The binder covers a patch of the YkgJ family cysteine cluster protein from Fervidicoccus fontis made up of short strands, an acidic loop and neighboring helices, where hydrophobic and charged side chains lie close together. All structures and binding outcomes here are computed, not measured.

Target sequence: MFKFNCLLCGAVCCTFKSEEESPLVFPWEKRRLERLNKSSMFEPYIIYKINNEEIGVLMYRWKIEGRCLFLNREGRCTIHNSKPLSCKMFPLIIGLDDFTLRVSADCEVVKNHINDLETSDPKSSFPAEYPHAMKVFELIIKYDREAKKKGWNREIFKKEYSAHRIIDIDNLIKI

Starting minibinder: MTVEELKEKAEEAAKRLYENPTNENRLAYQDALQELYMVIDWPEKRAFARRIRKKYPFSGEEFGGPAEGLIAI

The predicted pose of the binder on its target:
């Protein structure tokens, strides 16, 4: 039975070819990362349209191109215990709309065990990572349900929202 | 509701979302999935998800995540 264990293969999970591949983070995670390093950059990504002047941000794109700010030269994360959920659940990836669970082909361990992974229970294969993916699922559902009650539609952030007041969702919805 | 009834409800919601990708239809599918996933475990979740993705291949734009990777639940 395959059980995932990171081999520290040069930290492929912390090196990004483009900003589009960089992680999504919740607003409270963004605020924590900013406190840990002021050079951290973020862009709204998943939002709720509140009205013609305001948006509530559910998730930011953590803008990383190349090596992550927290990756040391030995290839280890210097904030391992304070990582956002997106990093804690890696190599697992969760679909935002349909909750599909996928594994990243960029991870060397995953590539070397693809056949085993296709037939294994992901909860058993990724015991450290799976609960974090399920937490992401839980958070999305809880916020989406409260936003629906308020009549707020979930959208991908667009250039036209640049002039809107940006509010972190956890200041608008208490779950 | 029986497991089969919950699967039918979730599949109909997936169809509606695929045919008309609105926020309302997305939330309806997510709600139906949560109801179903509370009463089934990994083997059935995986089989259901694989069947739905074959029948109703949602676009990557709505998915919002990396397009590369293995599909598993």
């Amino acid at each position: 039975m395959f059980k995932f264990n990171c081999l520290l293969c040069g930290a492929v999970c912390c090196t990004f070819k483009s900003e589009e591949e960089s992680p999504l983070v919740f607003p409270w995670e963004k605020r924590r990362l900013e406190r840990l390093n002021k050079s951290s950059m973020f862009e709204p990504y998943i939002i709720y349209k509140i009205n013609n002047e305001e948006i509530g941000v559910l998730m930011y794109r953590w803008k990383i191109e190349g090596r992550c700010l927290f990756l040391n030269r030995e290839g280890r994360c210097t904030i391992h215990n304070s990582k956002p959920l997106s990093c804690k659940m890696f190599p697992l990836i969760i679909g935002l709309d349909d909750f599909t669970l996928r594994v990243s082909a960029d991870c060397e361990v995953v590539k070397n065990h693809i056949n085993d992974l296709e037939t294994s229970d992901p909860k058993s294969s990724f015991p450290a990572e799976y609960p974090h993916a399920m937490k992401v699922f839980e958070l999305i559902i809880k916020y989406d349900r409260e936003a629906k009650k308020k009549g707020w539609n979930r959208e991908i952030f667009k250039k036209e929202y640049s002039a809107h007041r940006i509010i972190d969702i956890d200041n608008l919805i208490k779950i | 509701m029986t497991v089969e009834e919950l699967k039918e409800k979730a599949e109909e919601a997936a169809k509606r979302l695929y045919e008309n990708p609105t926020n309302e239809n997305r939330l309806a599918y997510q709600d139906a999935l949560q109801e179903l996933y509370m009463v089934i475990d990994w083997p059935e979740k995986r089989a259901f998800a694989r069947r739905i993705r074959k029948k109703y291949p949602f676009s990557g734009e709505e998915f919002g995540g990396p397009a590369e990777g293995l599909i598993a639940i």

Each substitution is made in the binder, using the best version so far, called the working design.

## Asp31Trp

How is Asp31Trp expected to bind relative to the starting design? Likely about as well. In helix 2, the aspartate only grazes target Lys148, whereas tryptophan rests against target Asp144, Arg145 and Lys148. The wider contact brings no clear gain, and Asp31 stays.

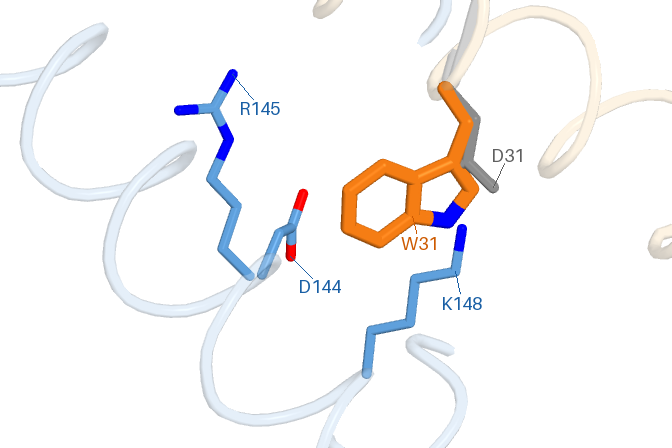
Asp31Trp, with the old binder overlaid on the new pose, shows the old side chain in gray, the new in orange and target Asp144, Arg145 and Lys148 in blue. The close-ups each come from a single predicted structure, whose polar contacts are dashed; the text counts only contacts that most of the models share.

## Ala67Leu

Is predicted binding diminished in the Ala67Leu design? No, it is essentially unchanged. This loop alanine has no stable partner, while the longer leucine reaches target Arg102. That contact appears to add little, and alanine remains.

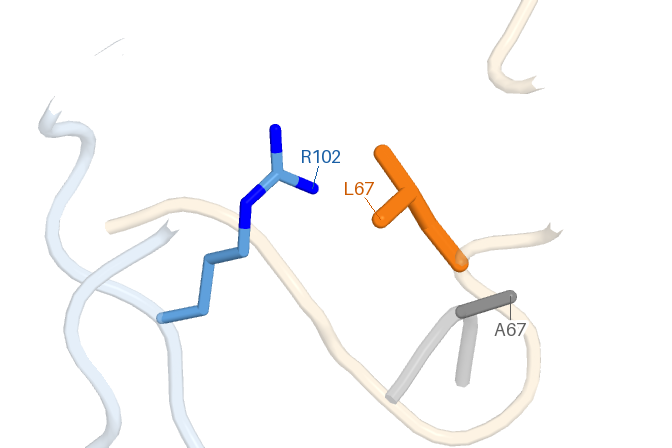
Ala67Leu is shown beside target Arg102.

## Gln34Glu + Gly64Thr

Is binding preserved with Gln34Glu + Gly64Thr? It is predicted to be preserved and improved. In helix 2, glutamate keeps glutamine's contact with target Ile141 and adds target Phe99 and Asp144, despite sharing the latter's charge. The loop glycine has no lasting contact, but threonine forms backbone-to-backbone hydrogen bonds with target Leu24 and Ile94 and nestles against target Met89 and Leu96.

Anchoring the loop may help, though neither substitution is tested alone. Both enter the working design.

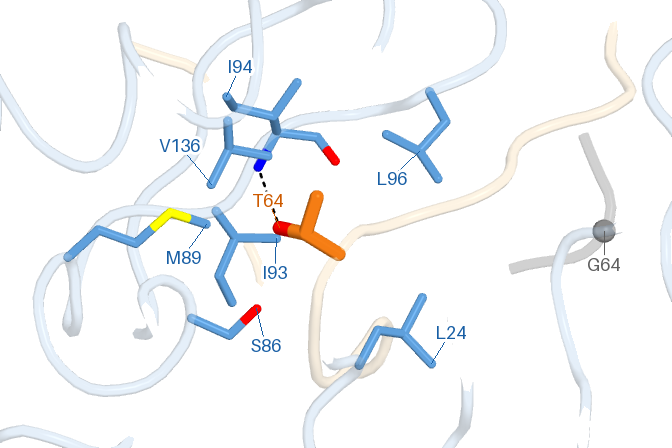
Gly64Thr is shown near target Leu24, Met89, Ile94 and Leu96, with the old binder overlaid on the new pose.

## Asp31Met

What does Asp31Met do to binding? Nothing notable; predicted binding holds steady. Binder Asp31 now forms a salt bridge with target Lys148, and methionine keeps the packing without the charge pairing. New hydrogen bonds from binder Glu62 may offset that loss. The substitution is not kept.

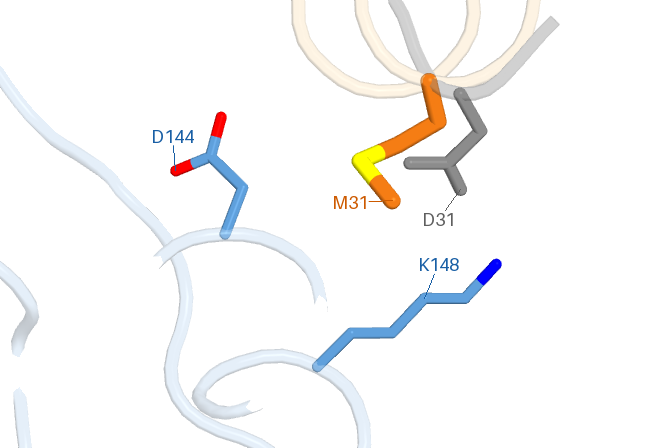
Asp31Met is shown with target Asp144 and Lys148.

## Leu33Asp + Ile73Arg

How is Leu33Asp + Ile73Arg expected to compare with the working design? Binding is likely to be severely impaired. Leu33, in binder helix 2, lies against target Asp98 and Phe99. The binder's terminal Ile73 pairs its backbone with target Leu101 and touches target Leu101, Val103 and Leu117.

The new design cannot be placed reliably, so its contacts are unknown. Charges plausibly suit these packed sites poorly, but either substitution could be responsible. Both are discarded.

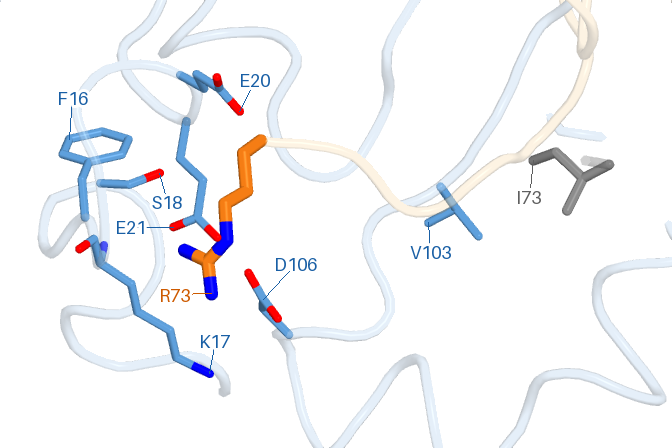
Ile73Arg is overlaid on the earlier pose, with target residues including Phe16, Lys17, Glu21 and Val103.

## Arg26Tyr + Phe63Ile

Is modelled binding diminished with Arg26Tyr + Phe63Ile? Yes, it is. In helix 2, tyrosine still touches target Asp97 but gives up arginine's salt bridge to it. In the loop, phenylalanine spans target Ile93, Gly95 and Arg102, while the smaller isoleucine reaches only Gly95. Either loss could outweigh the hydrogen bonds gained by binder Gln30, and neither substitution is retained.

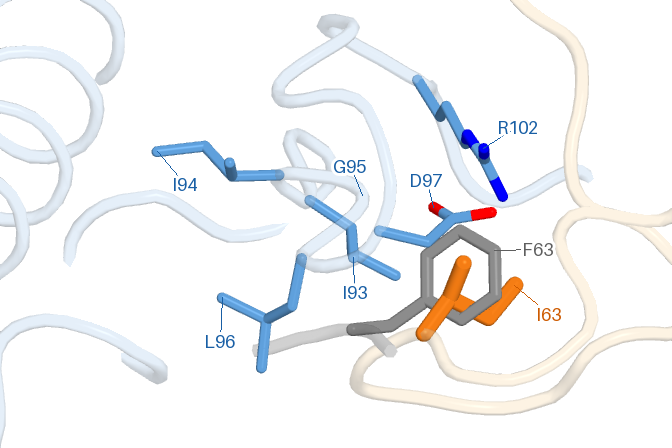
Phe63Ile is shown with target residues including Ile93, Gly95 and Arg102.

## Lys45Phe

Is binding preserved in the Lys45Phe design? No, it is predicted to fall sharply. This helix 3 lysine only brushes target Phe137, yet with phenylalanine no dependable bound arrangement emerges. So slight a contact does not explain the result. Lysine stays.

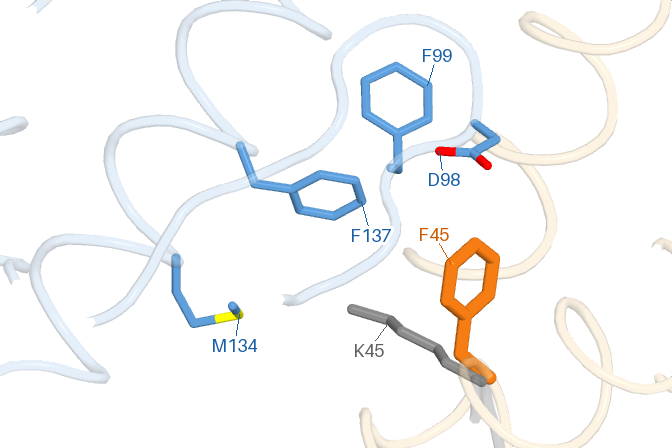
Lys45Phe is overlaid on the earlier pose near target Asp98, Phe99, Met134 and Phe137.

## Met38Gln + Thr64Glu

What does Met38Gln + Thr64Glu do to predicted binding? Very little. In helix 2, glutamine loses methionine's contact with target Ile141. In the loop, glutamate leans on target Ile93, replacing threonine's hydrogen bonds and packing.

The binder also shifts, and its Asn23 gains a hydrogen bond to the backbone of target Asp144. This rearrangement may compensate, which suggests that threonine's contacts are replaceable. The working design keeps Met38 and Thr64.

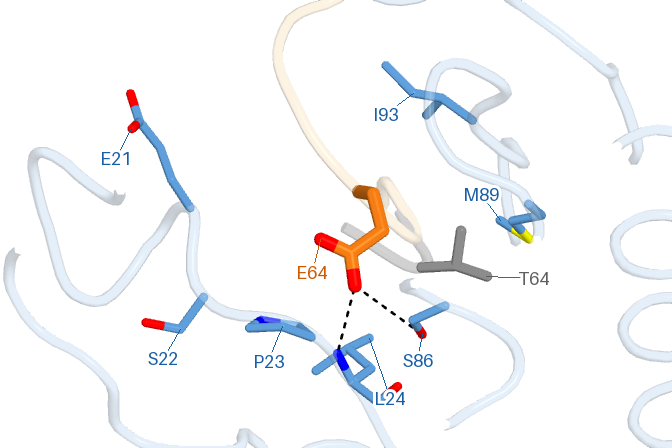
Thr64Glu is shown with target residues including Leu24, Met89 and Ile93.

## Arg53His

What binding outcome is expected for Arg53His? Likely one comparable to the working design. The helix 3 arginine forms a salt bridge with target Asp98 but sits near the positive target Arg102. Histidine hydrogen bonds to the same aspartate, perhaps shedding attraction and repulsion in similar measure. Arginine is retained.

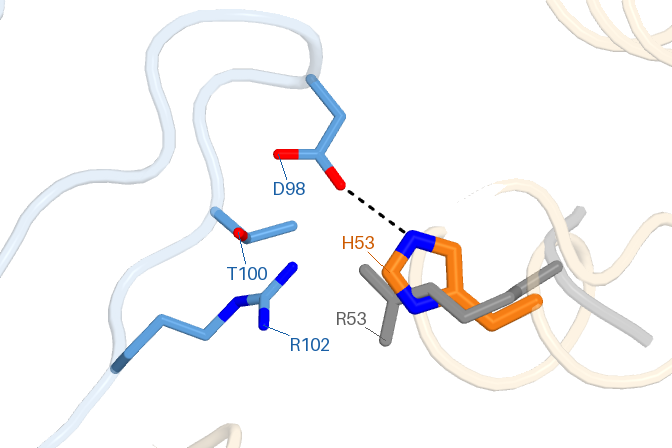
Arg53His is shown with target Asp98, Thr100 and Arg102.

## Glu62Leu + Gly65Leu

Is computed binding diminished with Glu62Leu + Gly65Leu? No, it holds about level. The binder's loop Glu62 pairs its backbone with target Leu96 and contacts target Ile156, but lies near the negative target Asp97. Leucine merely skims that aspartate, so relief from repulsion may balance the lost contacts.

Binder Gly65 lightly touches target Ser22 and Ile93, and its replacement finds no regular partner. Neither substitution is carried forward.

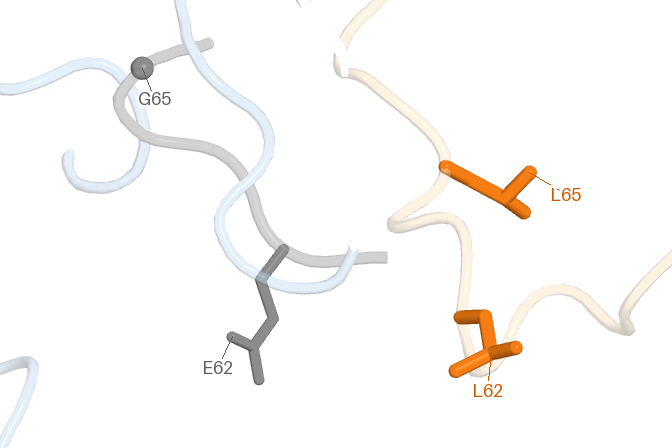
Glu62Leu + Gly65Leu is shown with the old binder overlaid on the new pose and no target residue close enough to draw.

## Trp42Tyr

Is binding preserved in the Trp42Tyr design? Yes, and it is predicted to improve. The helix 3 tryptophan packs against target Thr100, Leu101 and Pro122. Tyrosine keeps the last two contacts and hydrogen bonds to the backbone of target Leu101.

A ring tipped with a hydroxyl seems to suit this site, although new contacts from binder Glu62 and Glu68 may contribute. Tyr42 joins the working design.

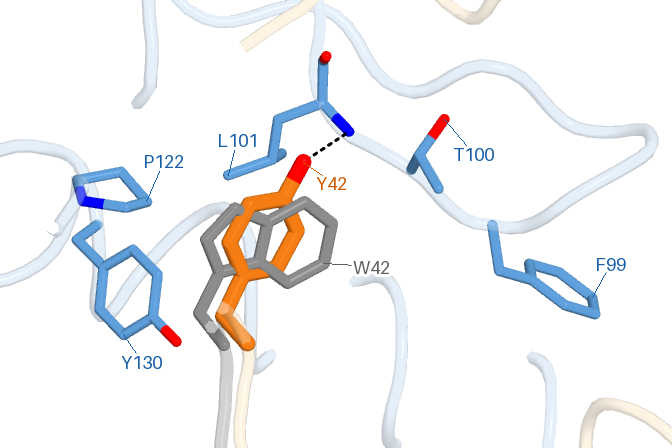
Trp42Tyr is shown with target residues including Thr100, Leu101 and Pro122.

## Arg50Asn

What does Arg50Asn do to binding? It weakens predicted binding. From helix 3, arginine hydrogen bonds to the backbone of target Glu118. Asparagine, probably too short to reach, makes no sustained contact. The binder shifts as well, losing the hydrogen bond between its Gln30 and target Arg154. Arginine stays.

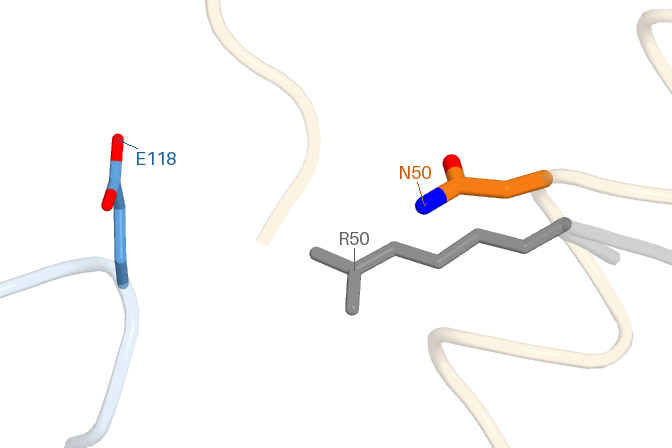
Arg50Asn is shown with target Glu118.

## Ile73Met

How is Ile73Met expected to bind relative to the working design? Likely less well. At the binder's end, methionine keeps the backbone pairing with target Leu101 and the packing against target Leu101 and Val103, but trades target Arg102 and Leu117 for Ser120, Pro122 and Phe126. Binder Arg46 also loses its hold on target Thr119. The branched isoleucine may fit better than a flexible chain, and it is kept.

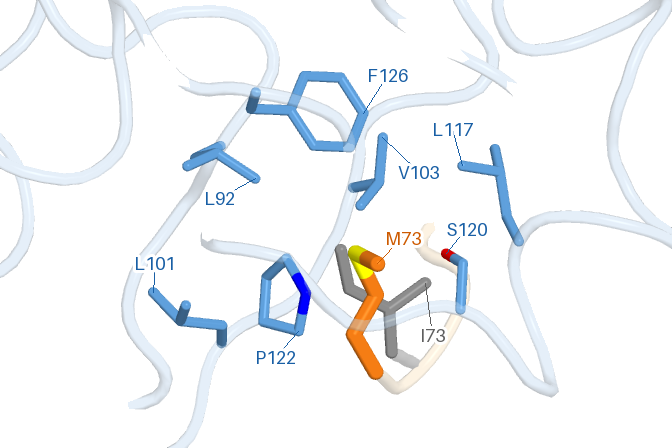
Ile73Met is shown with target residues including Leu101, Val103, Leu117 and Phe126.

## Leu33Arg

Is predicted binding diminished in the Leu33Arg design? Yes, greatly. The helix 2 leucine sits against target Asp98, and although arginine offers the opposite charge, the design has no trustworthy bound pose. Together with the earlier design containing Leu33Asp, this suggests that the position needs nonpolar packing more than charge. Leucine remains.

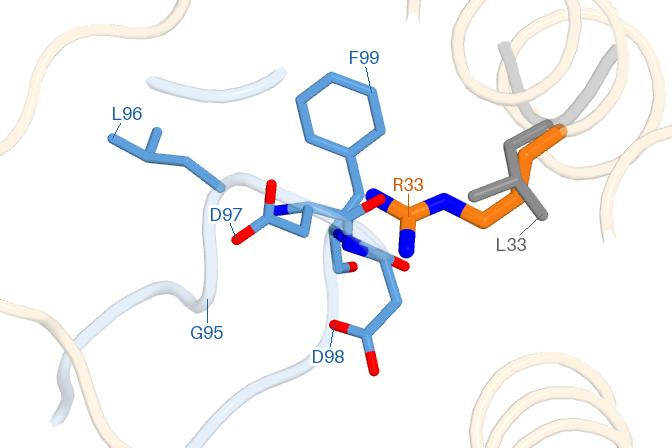
Leu33Arg is overlaid on the earlier pose near target Asp97, Asp98 and Phe99.

## Asp31Tyr

Is binding preserved in the Asp31Tyr design? It is predicted to be preserved and greatly improved. In helix 2, tyrosine exchanges aspartate's salt bridge with target Lys148 for packing against target Asp144 and Lys148. Binder Gln30 also gains a hydrogen bond to the backbone of target Asp97.

Packing alone seems insufficient as an explanation, since tryptophan and methionine touch the same lysine without benefit. Tyrosine may fit more precisely, but those comparisons involve earlier working designs, so context may also matter. Tyr31 is kept.

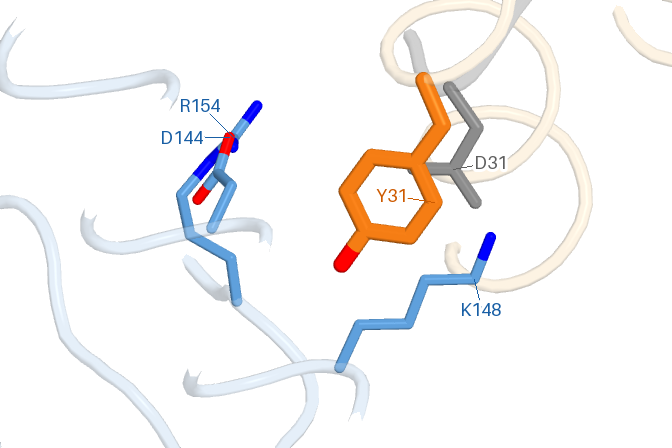
Asp31Tyr is shown with target Asp144, Lys148 and Arg154.

## What the target wants from a binder

The best design overall carries Asp31Tyr + Gln34Glu + Trp42Tyr + Gly64Thr. It has a confidently modelled interface and is predicted to bind far better than the start.

Final sequence: MTVEELKEKAEEAAKRLYENPTNENRLAYQYALEELYMVIDYPEKRAFARRIRKKYPFSGEEFTGPAEGLIAI

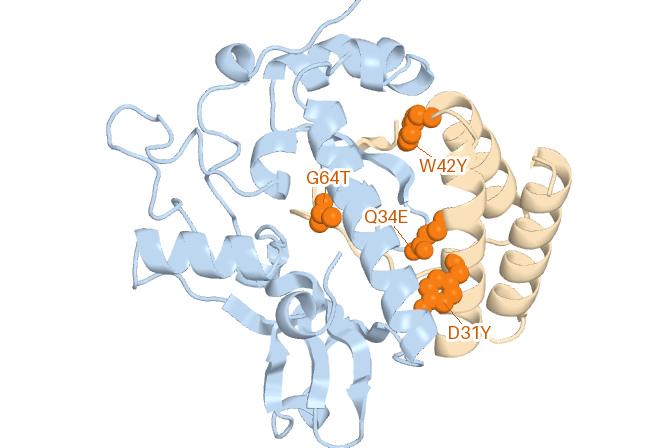
The whole final complex shows the target in pale blue, the binder in pale orange and side chains that differ from the start as orange spheres.

Along binder helix 2, the predictions favor tyrosine at 31 against target Asp144 and Lys148, and nonpolar leucine at 33 against target Asp98 and Phe99. In helix 3, they favor side chains that can hydrogen bond to the target's backbone: tyrosine at 42 and the long arginine at 50.

The binder's loop and tail pair with the target's backbone through positions 62, 64, 69, 71 and 73, with branched, hydrophobic isoleucine preferred at 73. Binder Glu34 with Thr64, and Arg26 with Phe63, are supported only as pairs.

The predictions argue against charge at binder position 33, a short side chain at 50, methionine at 73 and phenylalanine at 45. Simply adding contact, as with tryptophan at 31 or leucine at 67, is not enough to improve expected binding.